The target was an archaeal ArsR family transcriptional regulator: MENRRIIEDILSKSSLRVIRALALNPLATKYTISKITSLKHRDVTRALAKLHEYNIIVEIKGTYNRYKLNYENRIVNRLLRFLEDVGYI

The starting antibody Fv, numbered sequentially along each chain: VH: QVQLQQSGAELVKPGASVKISCKASGYDSKYYWMNWVKQRPGKGLEWIGQIHLYFGFTNYNGKFKGKATLTADKSSSTAYMQFSSLTSEDSAVYFCAREDLSSDTPDDYWGQGTTLTVSS VL: DIQMTQTTSSLSASLGDRVSISCRASQDIMGDINWYQQKPDGTVKLLIHYANNLHSGVPSRFSGSGFGTDYSLTITNLEQEDIATYFCQQLLEFPYTFGAGTKLEIK

This is the structural model for those sequences.
Amino acid sequence: MENRRIIEDILSKSSLRVIRALALNPLATKYTISKITSLKHRDVTRALAKLHEYNIIVEIKGTYNRYKLNYENRIVNRLLRFLEDVGYI
Amino acid sequence: QVQLQQSGAELVKPGASVKISCKASGYDSKYYWMNWVKQRPGKGLEWIGQIHLYFGFTNYNGKFKGKATLTADKSSSTAYMQFSSLTSEDSAVYFCAREDLSSDTPDDYWGQGTTLTVSS
Amino acid sequence: DIQMTQTTSSLSASLGDRVSISCRASQDIMGDINWYQQKPDGTVKLLIHYANNLHSGVPSRFSGSGFGTDYSLTITNLEQEDIATYFCQQLLEFPYTFGAGTKLEIK
């Protein structure tokens, strides 16, 4: 049941764009993510918060926070393989 | 302790192709990016690109797109860089480097370099 | 592409000196800069990551500073083993460009 909720919550346009941005940019700020995704900073912030809640990403604290995908999470591994297989990445 | 071992020096003719390797040993994860860097004598360092060892995702410096092709074999923890249509401008030392600068204990490992000489 | 400029190509100093090596980015890079040491034998090592974070195992006499477009690497109490070429690299956006390097020599 937990995985069904996570999948339903992270398959939004904003979340998928952020996931793709982080798959191709190993460690990125909100600035870089917003630039790559063409999302507004507010939409990037909301997507990052949700992805962090589900342990899809890791937040690295600093002067500018940086984000990476959590490859230790099996959902991340399986989703990235699927997105690659269908040409989204 | 992670170590990166690169293949040996190559002496090749213009127009040839060559594939150099970078093998990681002692590592505990397959989820990392391998970077490739070019250094010509009297020139600085140039970032060629990177490949994710497990997923095979790539990012290229546009200058090297079409010249260099990055591949990886996750079962052997080996990254490869293949050149095509070599010219004298490709003569350089080529490094692989694994970096994980996102953790509380950032890692940085560089290979010993592979010398490529393109000579008539 | 973001250009990284190290205007000083060569620097001479005495043992025990304090030296600073400068690197300027063509745009604000938000602290996404690394500093590397290349020894005369060709060996490359990370010194500083993300502007001011000392890498594990690097002597504390190395430090990094800067903001926006202007960054520097500082070495205090210069030692013989510090003879090397020092490179900056930006990590904000692809391609991850390097500065041309600053060669440090001991008088």

All structures and binding outcomes here were computed, not measured.

## Design 1

Light M30E replaced a CDR-L1 methionine that packed against target Y31 and Y64 and hydrogen-bonded through its backbone to R66. Of the two, the incumbent (the starting design) was predicted to bind far better. The variant had no reliable pose, perhaps because this interface depended on nonpolar packing at those tyrosines.

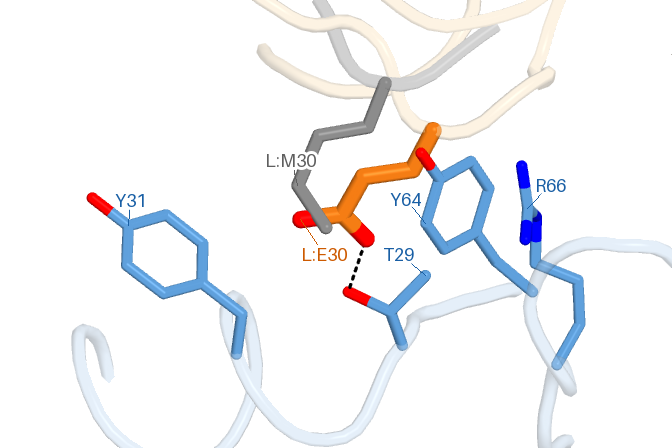
Light M30E, old side chain gray and new orange, with target T29, Y31, Y64 and R66 in blue. Here and below, any dashes link polar atoms that lie close in one sampled model; the text counts only contacts that most of the models share.

## Design 2

Heavy D104S changed a CDR-H3 aspartate with no consistent target contact. Carrying it, the binder was expected to bind about as well as the incumbent. Serine only grazed target I60, so the charge seemed dispensable.

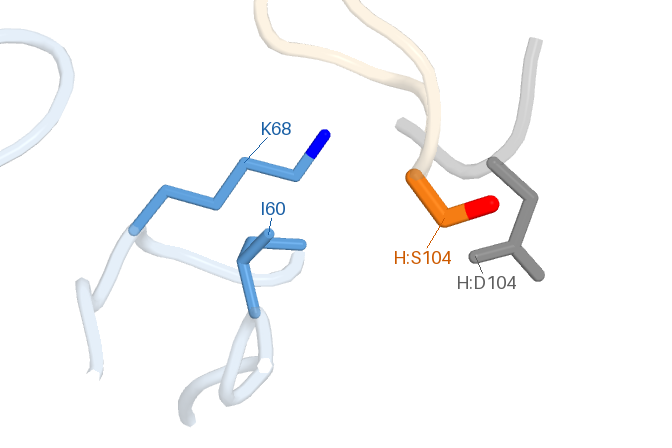
Heavy D104S near target I60 and K68, with the old binder laid onto the new pose.

## Design 3

Heavy F55L and D100Q were combined. F55, in CDR-H2, lay against target Y71, N77, L80 and R81, while D100, in CDR-H3, brushed K68. The variant was predicted to bind far less avidly than the incumbent. No convincing pose emerged. Losing the well-packed ring was the likelier cause, though neither mutation was isolated.

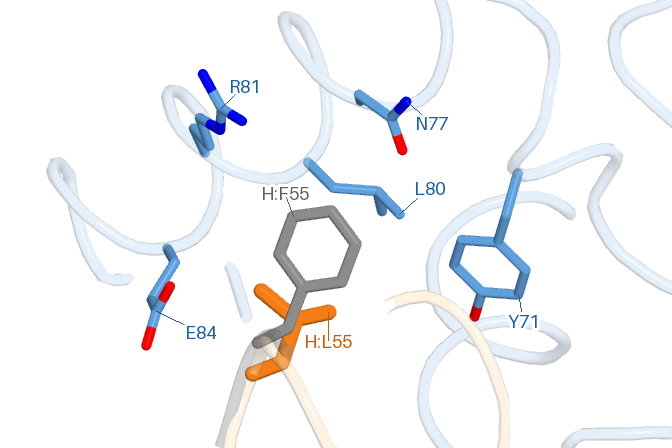
Heavy F55L with target Y71, N77, L80, R81 and E84.

## Design 4

Light M30E was paired with light E93L. M30 packed against target Y31 and Y64, and E93, in CDR-L3, formed a salt bridge with target K35. Modelled binding showed a large loss relative to the incumbent. The pose was unresolved, as with M30E alone, so this revealed little about E93L.

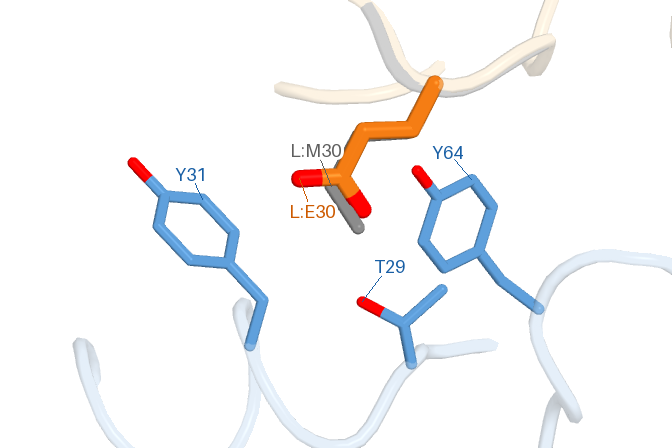
Light M30E with target T29, Y31 and Y64, the variant laid onto the earlier pose.

## Design 5

Light E93F and F94L changed the CDR-L3 residues that paired with target K35 and rested on N25, respectively. Of the two designs, the incumbent was by far the better predicted binder. The variant found no dependable pose. Lost contacts or crowding by the new ring could have been responsible.

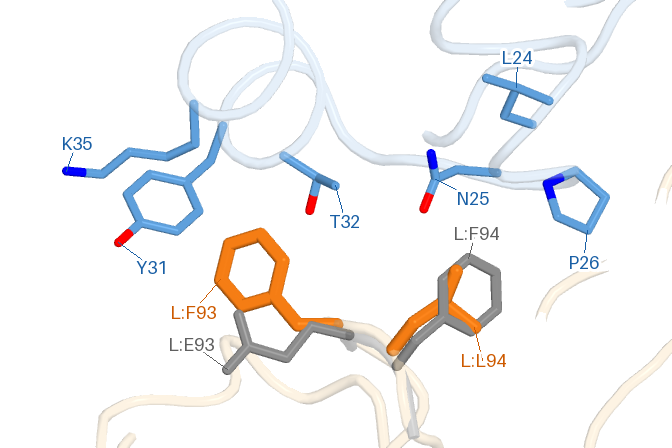
Light E93F and F94L with target L24, N25, P26, Y31, T32 and K35.

## Design 6

Heavy F57P came with light Y50H. F57, in CDR-H2, packed against target E84 and I89, and Y50, in CDR-L2, against L27 and R66. Carrying both, the binder was no different in predicted strength from the incumbent.

Histidine kept the tyrosine's partners, proline made no lasting contact, and the pose shifted. Heavy H52 and F55 left target Y71, and heavy W33 left P26. Instead, H52 packed against target L24 and W33 hydrogen-bonded to its backbone, while heavy K30 approached the like-charged R81. The L24 contacts may have offset the losses.

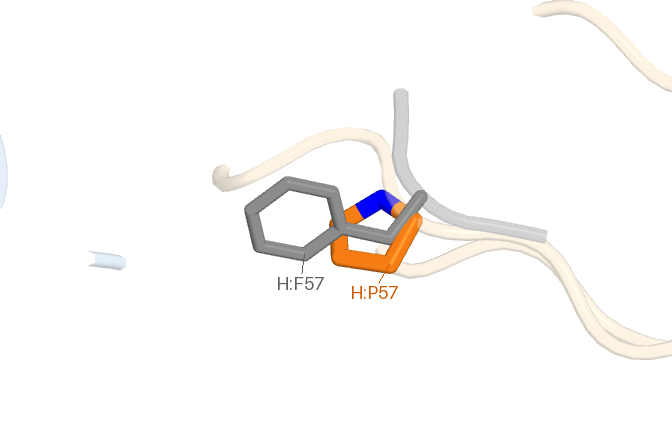
Heavy F57P, the old binder laid onto the new pose, with no target residue close enough to draw.

## Design 7

Heavy F55Y and F57L altered both CDR-H2 phenylalanines, which together covered target Y71, N77, L80, R81, E84 and I89. The variant was expected to bind far less avidly than the incumbent. It had no reliable pose. The added hydroxyl may have fitted poorly, or leucine may have covered too little surface.

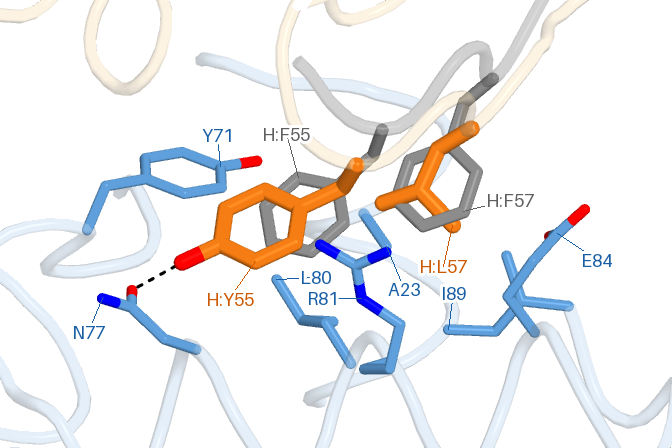
Heavy F55Y and F57L with target A23, Y71, N77, L80, R81, E84 and I89.

## Design 8

Light G31D replaced a CDR-L1 glycine that only skimmed target R66. Computed binding showed a gain, and the variant became the incumbent. Aspartate hydrogen-bonded to target T63, apparently reaching a polar partner unavailable to glycine. The nearby positive charge of R66 may also have suited it.

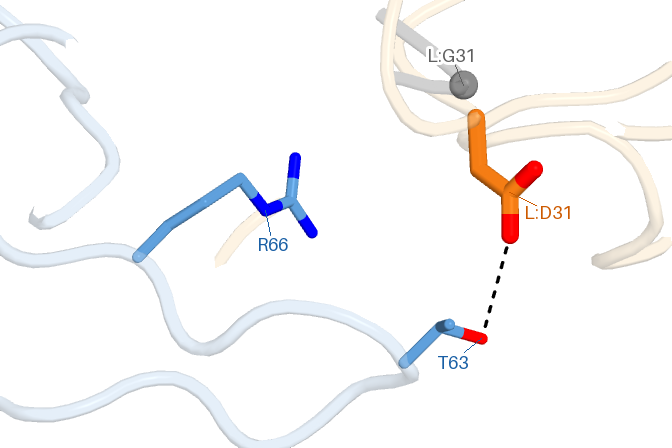
Light G31D with target T63 and R66.

## Design 9

Light M30E was applied to the new incumbent, where methionine still lay against target Y31 and Y64. Of the two, the incumbent was the far stronger predicted binder. The variant's pose was uncertain, suggesting that light D31 gave too little support to absorb the change.

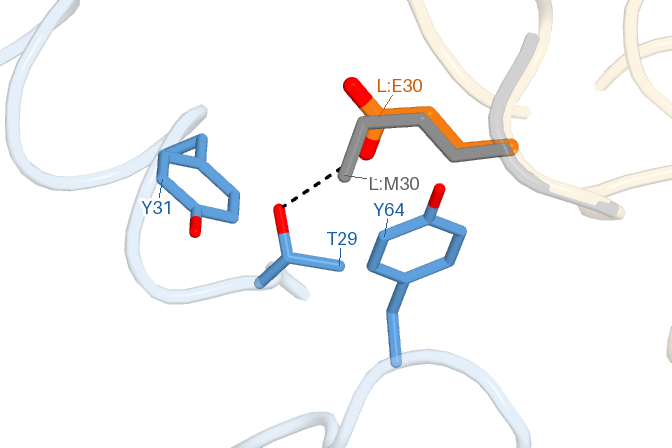
Light M30E with target T29, Y31 and Y64.

## Design 10

Light M30I and Y50E were combined. M30 contacted target Y31 and Y64, while Y50 packed against R66 and hydrogen-bonded to the Y64 backbone. Carrying both, the binder was expected to be far weaker than the incumbent. No credible pose remained. Branched isoleucine may have fitted badly, or glutamate may have been a poor substitute for a ring against arginine, despite its complementary charge.

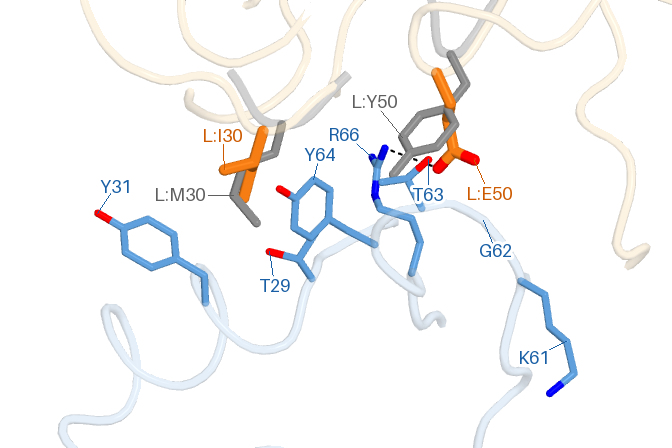
Light M30I and Y50E with target T29, Y31, K61, G62, T63, Y64 and R66.

## Design 11

Light D31G reverted the aspartate bonded to target T63, and light L92T replaced a CDR-L3 leucine that grazed T32. The variant was predicted to bind less avidly than the incumbent. Glycine only brushed target R66, threonine made no steady contact, and light F94 left N25. The reversion could explain the decline, given design 8, though L92T may have contributed.

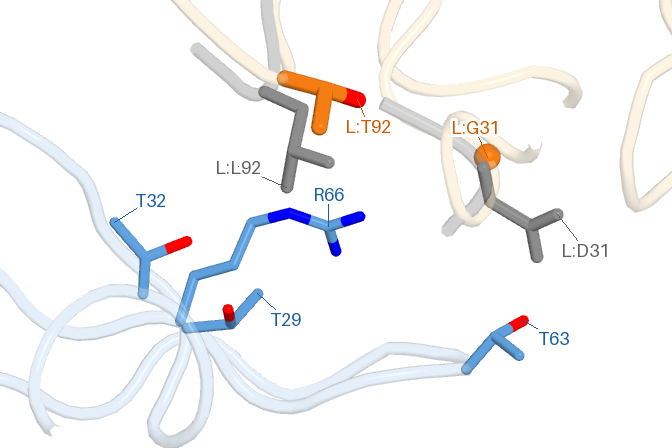
Light D31G and L92T with target T29, T32, T63 and R66.

## Design 12

Heavy H52M was paired with light D32S. H52, in CDR-H2, packed against target Y71, and D32, in CDR-L1, by now barely reached R66. Predicted binding improved over the incumbent, and both mutations were carried forward.

Methionine kept the Y71 contact, and serine hydrogen-bonded to R66. Heavy W33 gained packing against target L24, and light D31 against Y64. A flexible nonpolar chain may have suited the tyrosine ring, and a small hydroxyl the arginine, but their contributions were not separated.

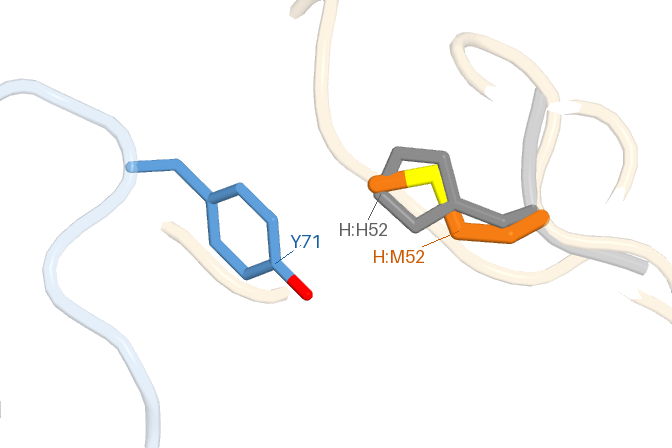
Heavy H52M with target Y71.

## Design 13

Heavy Y54S removed a CDR-H2 tyrosine that hydrogen-bonded to target R81. Between variant and incumbent, neither was the better predicted binder. Serine made no persistent contact, so that bond was probably worth little.

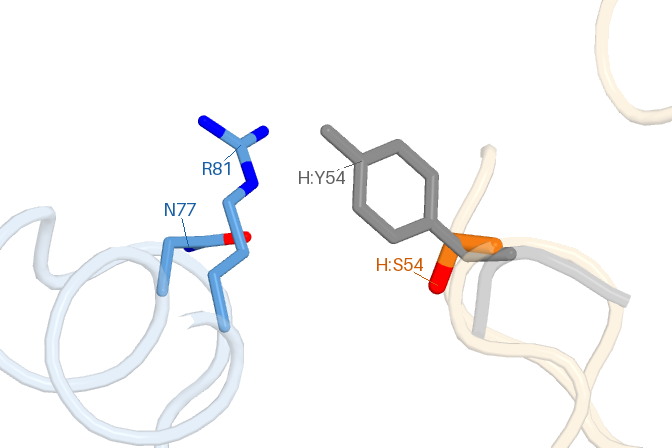
Heavy Y54S with target N77 and R81.

## Design 14

Heavy L101G removed a CDR-H3 side chain with no stable target contact. Carrying it, the binder was predicted to be about as strong as the incumbent. Glycine grazed target K68, and heavy D104 settled against I60. The leucine seemed inessential.

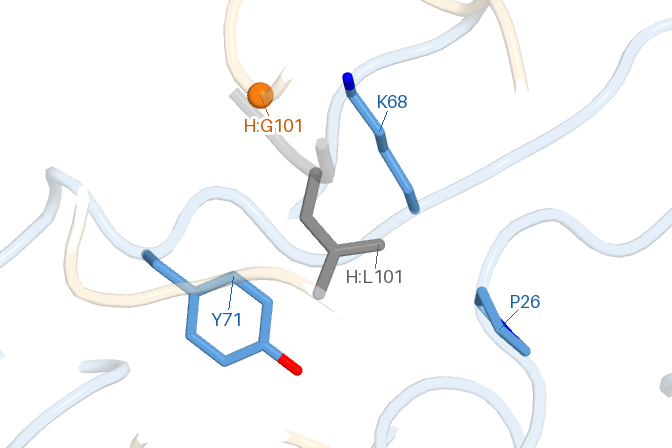
Heavy L101G with target P26, K68 and Y71.

## Design 15

Heavy W33Y came with light E93L. W33, in CDR-H1, packed against target L24 and P26, and E93 formed the salt bridge with K35. The variant was expected to bind more avidly than the incumbent, and replaced it.

Tyrosine kept the P26 packing and hydrogen-bonded to target Y71 and the A23 backbone. Leucine lay against target T32 and K35, whose long side chain offers nonpolar surface as well as charge. Light L92 gained a backbone hydrogen bond to T32, heavy F57 traded target L24 for L80, and heavy K74 neared the like-charged R81. The new bonds and packing plausibly outweighed the lost salt bridge, though neither mutation was tested alone.

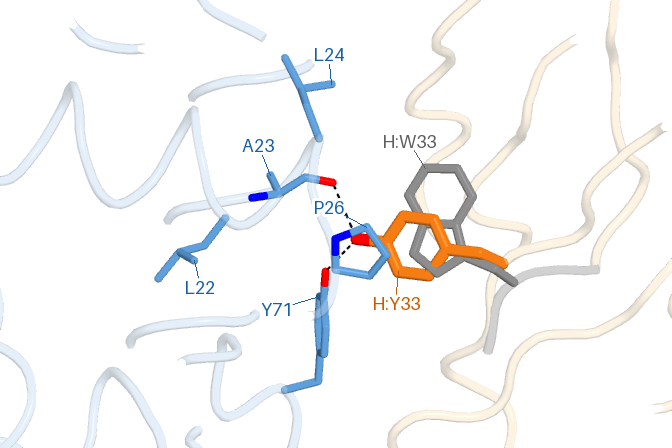
Heavy W33Y with target L22, A23, L24, P26 and Y71.

## Design 16

Heavy D104S was combined with light M30E. D104 brushed target I60 and K68, while M30 packed against target T29, Y31 and Y64, its backbone bonded to R66. Modelled binding was on a par with the incumbent's.

Serine made the same glancing contacts. Glutamate hydrogen-bonded to T29 and kept the tyrosine packing and R66 bond. Heavy E99, L101 and P106 gained packing against target P26, Y71 and L27, respectively, while heavy Y33 lost its bond to Y71. The improved interface may now have held the pose well enough to accommodate glutamate.

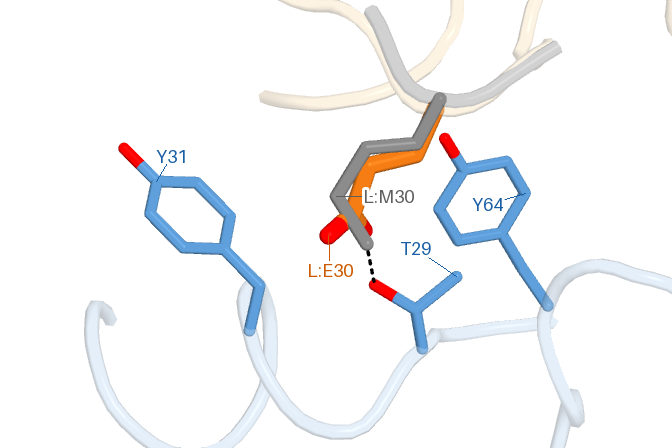
Light M30E with target T29, Y31 and Y64.

## Design 17

Heavy D104S alone changed the aspartate skimming target I60 and K68. Neither variant nor incumbent was predicted to bind better. Serine touched both just as lightly, again suggesting a peripheral position.

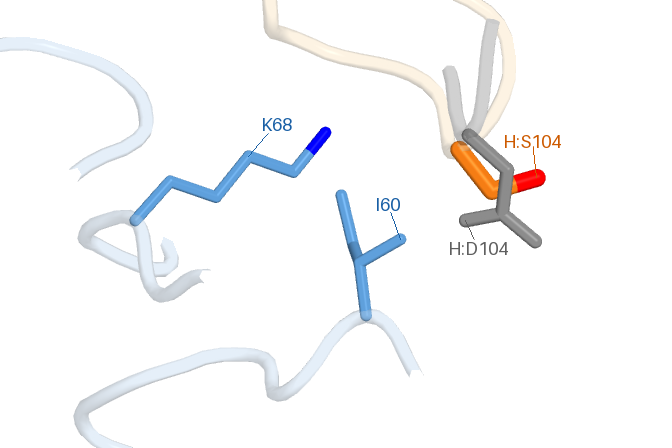
Heavy D104S with target I60 and K68.

## Design 18

Heavy L101G was paired with light M30E. L101 now packed against target P26 and L27 and made a backbone hydrogen bond to K68. M30 contacted target T29, Y31, Y64 and R66. Carrying both, the binder roughly matched the incumbent in computed strength.

Glycine only grazed target K68, L69 and Y71. Glutamate repeated its design 16 contacts, and light Q27 gained a hydrogen bond to target Y31. Tolerance of M30E with two different companions pointed to the incumbent's accumulated mutations as the likely reason.

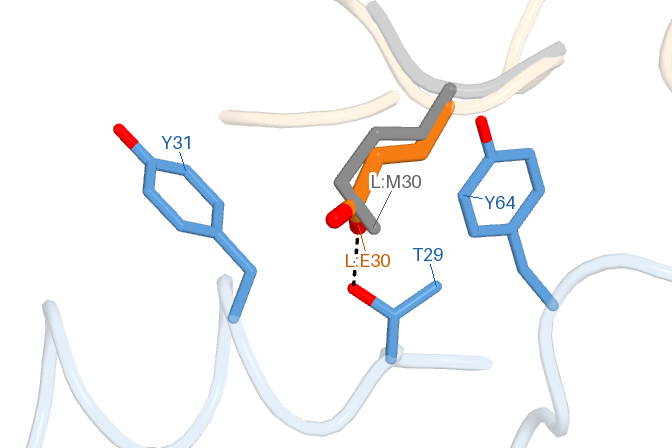
Light M30E with target T29, Y31 and Y64.

## What the target favored

Design 15 was best overall, predicted to bind far better than the start. It carried heavy W33Y and H52M and light G31D, D32S and E93L: VH: QVQLQQSGAELVKPGASVKISCKASGYDSKYYYMNWVKQRPGKGLEWIGQIMLYFGFTNYNGKFKGKATLTADKSSSTAYMQFSSLTSEDSAVYFCAREDLSSDTPDDYWGQGTTLTVSS VL: DIQMTQTTSSLSASLGDRVSISCRASQDIMDSINWYQQKPDGTVKLLIHYANNLHSGVPSRFSGSGFGTDYSLTITNLEQEDIATYFCQQLLLFPYTFGAGTKLEIK

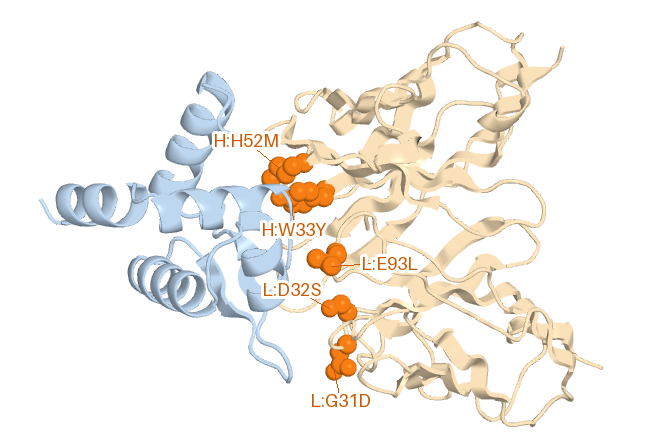
The final complex, target pale blue and binder pale orange, with side chains differing from the start as orange spheres.

On the heavy chain, the predictions favored aromatic and nonpolar side chains around target Y71 and the L80 helix. Y31, M52 and F55 met Y71, while F55 and F57 covered L80 and its neighbors. Heavy Y33 combined ring packing with hydrogen bonding, and N59 bonded to the target L24 backbone.

On the light chain, they favored M30 against target Y31 and Y64, an aspartate at 31, and a small polar S32 and a ring at 50 beside target R66. Nonpolar L92, L93 and F94 covered target Y31, T32, K35, L24 and N25. Neither starting salt bridge was needed. Heavy 54, 101 and 104 tolerated smaller residues.

The predictions argued against reverting light D31 and against glutamate at light 30 before the rest of the interface was well anchored. Replacing heavy F55 or light F94, or putting glutamate at light 50, also accompanied large predicted losses, though always alongside a second mutation.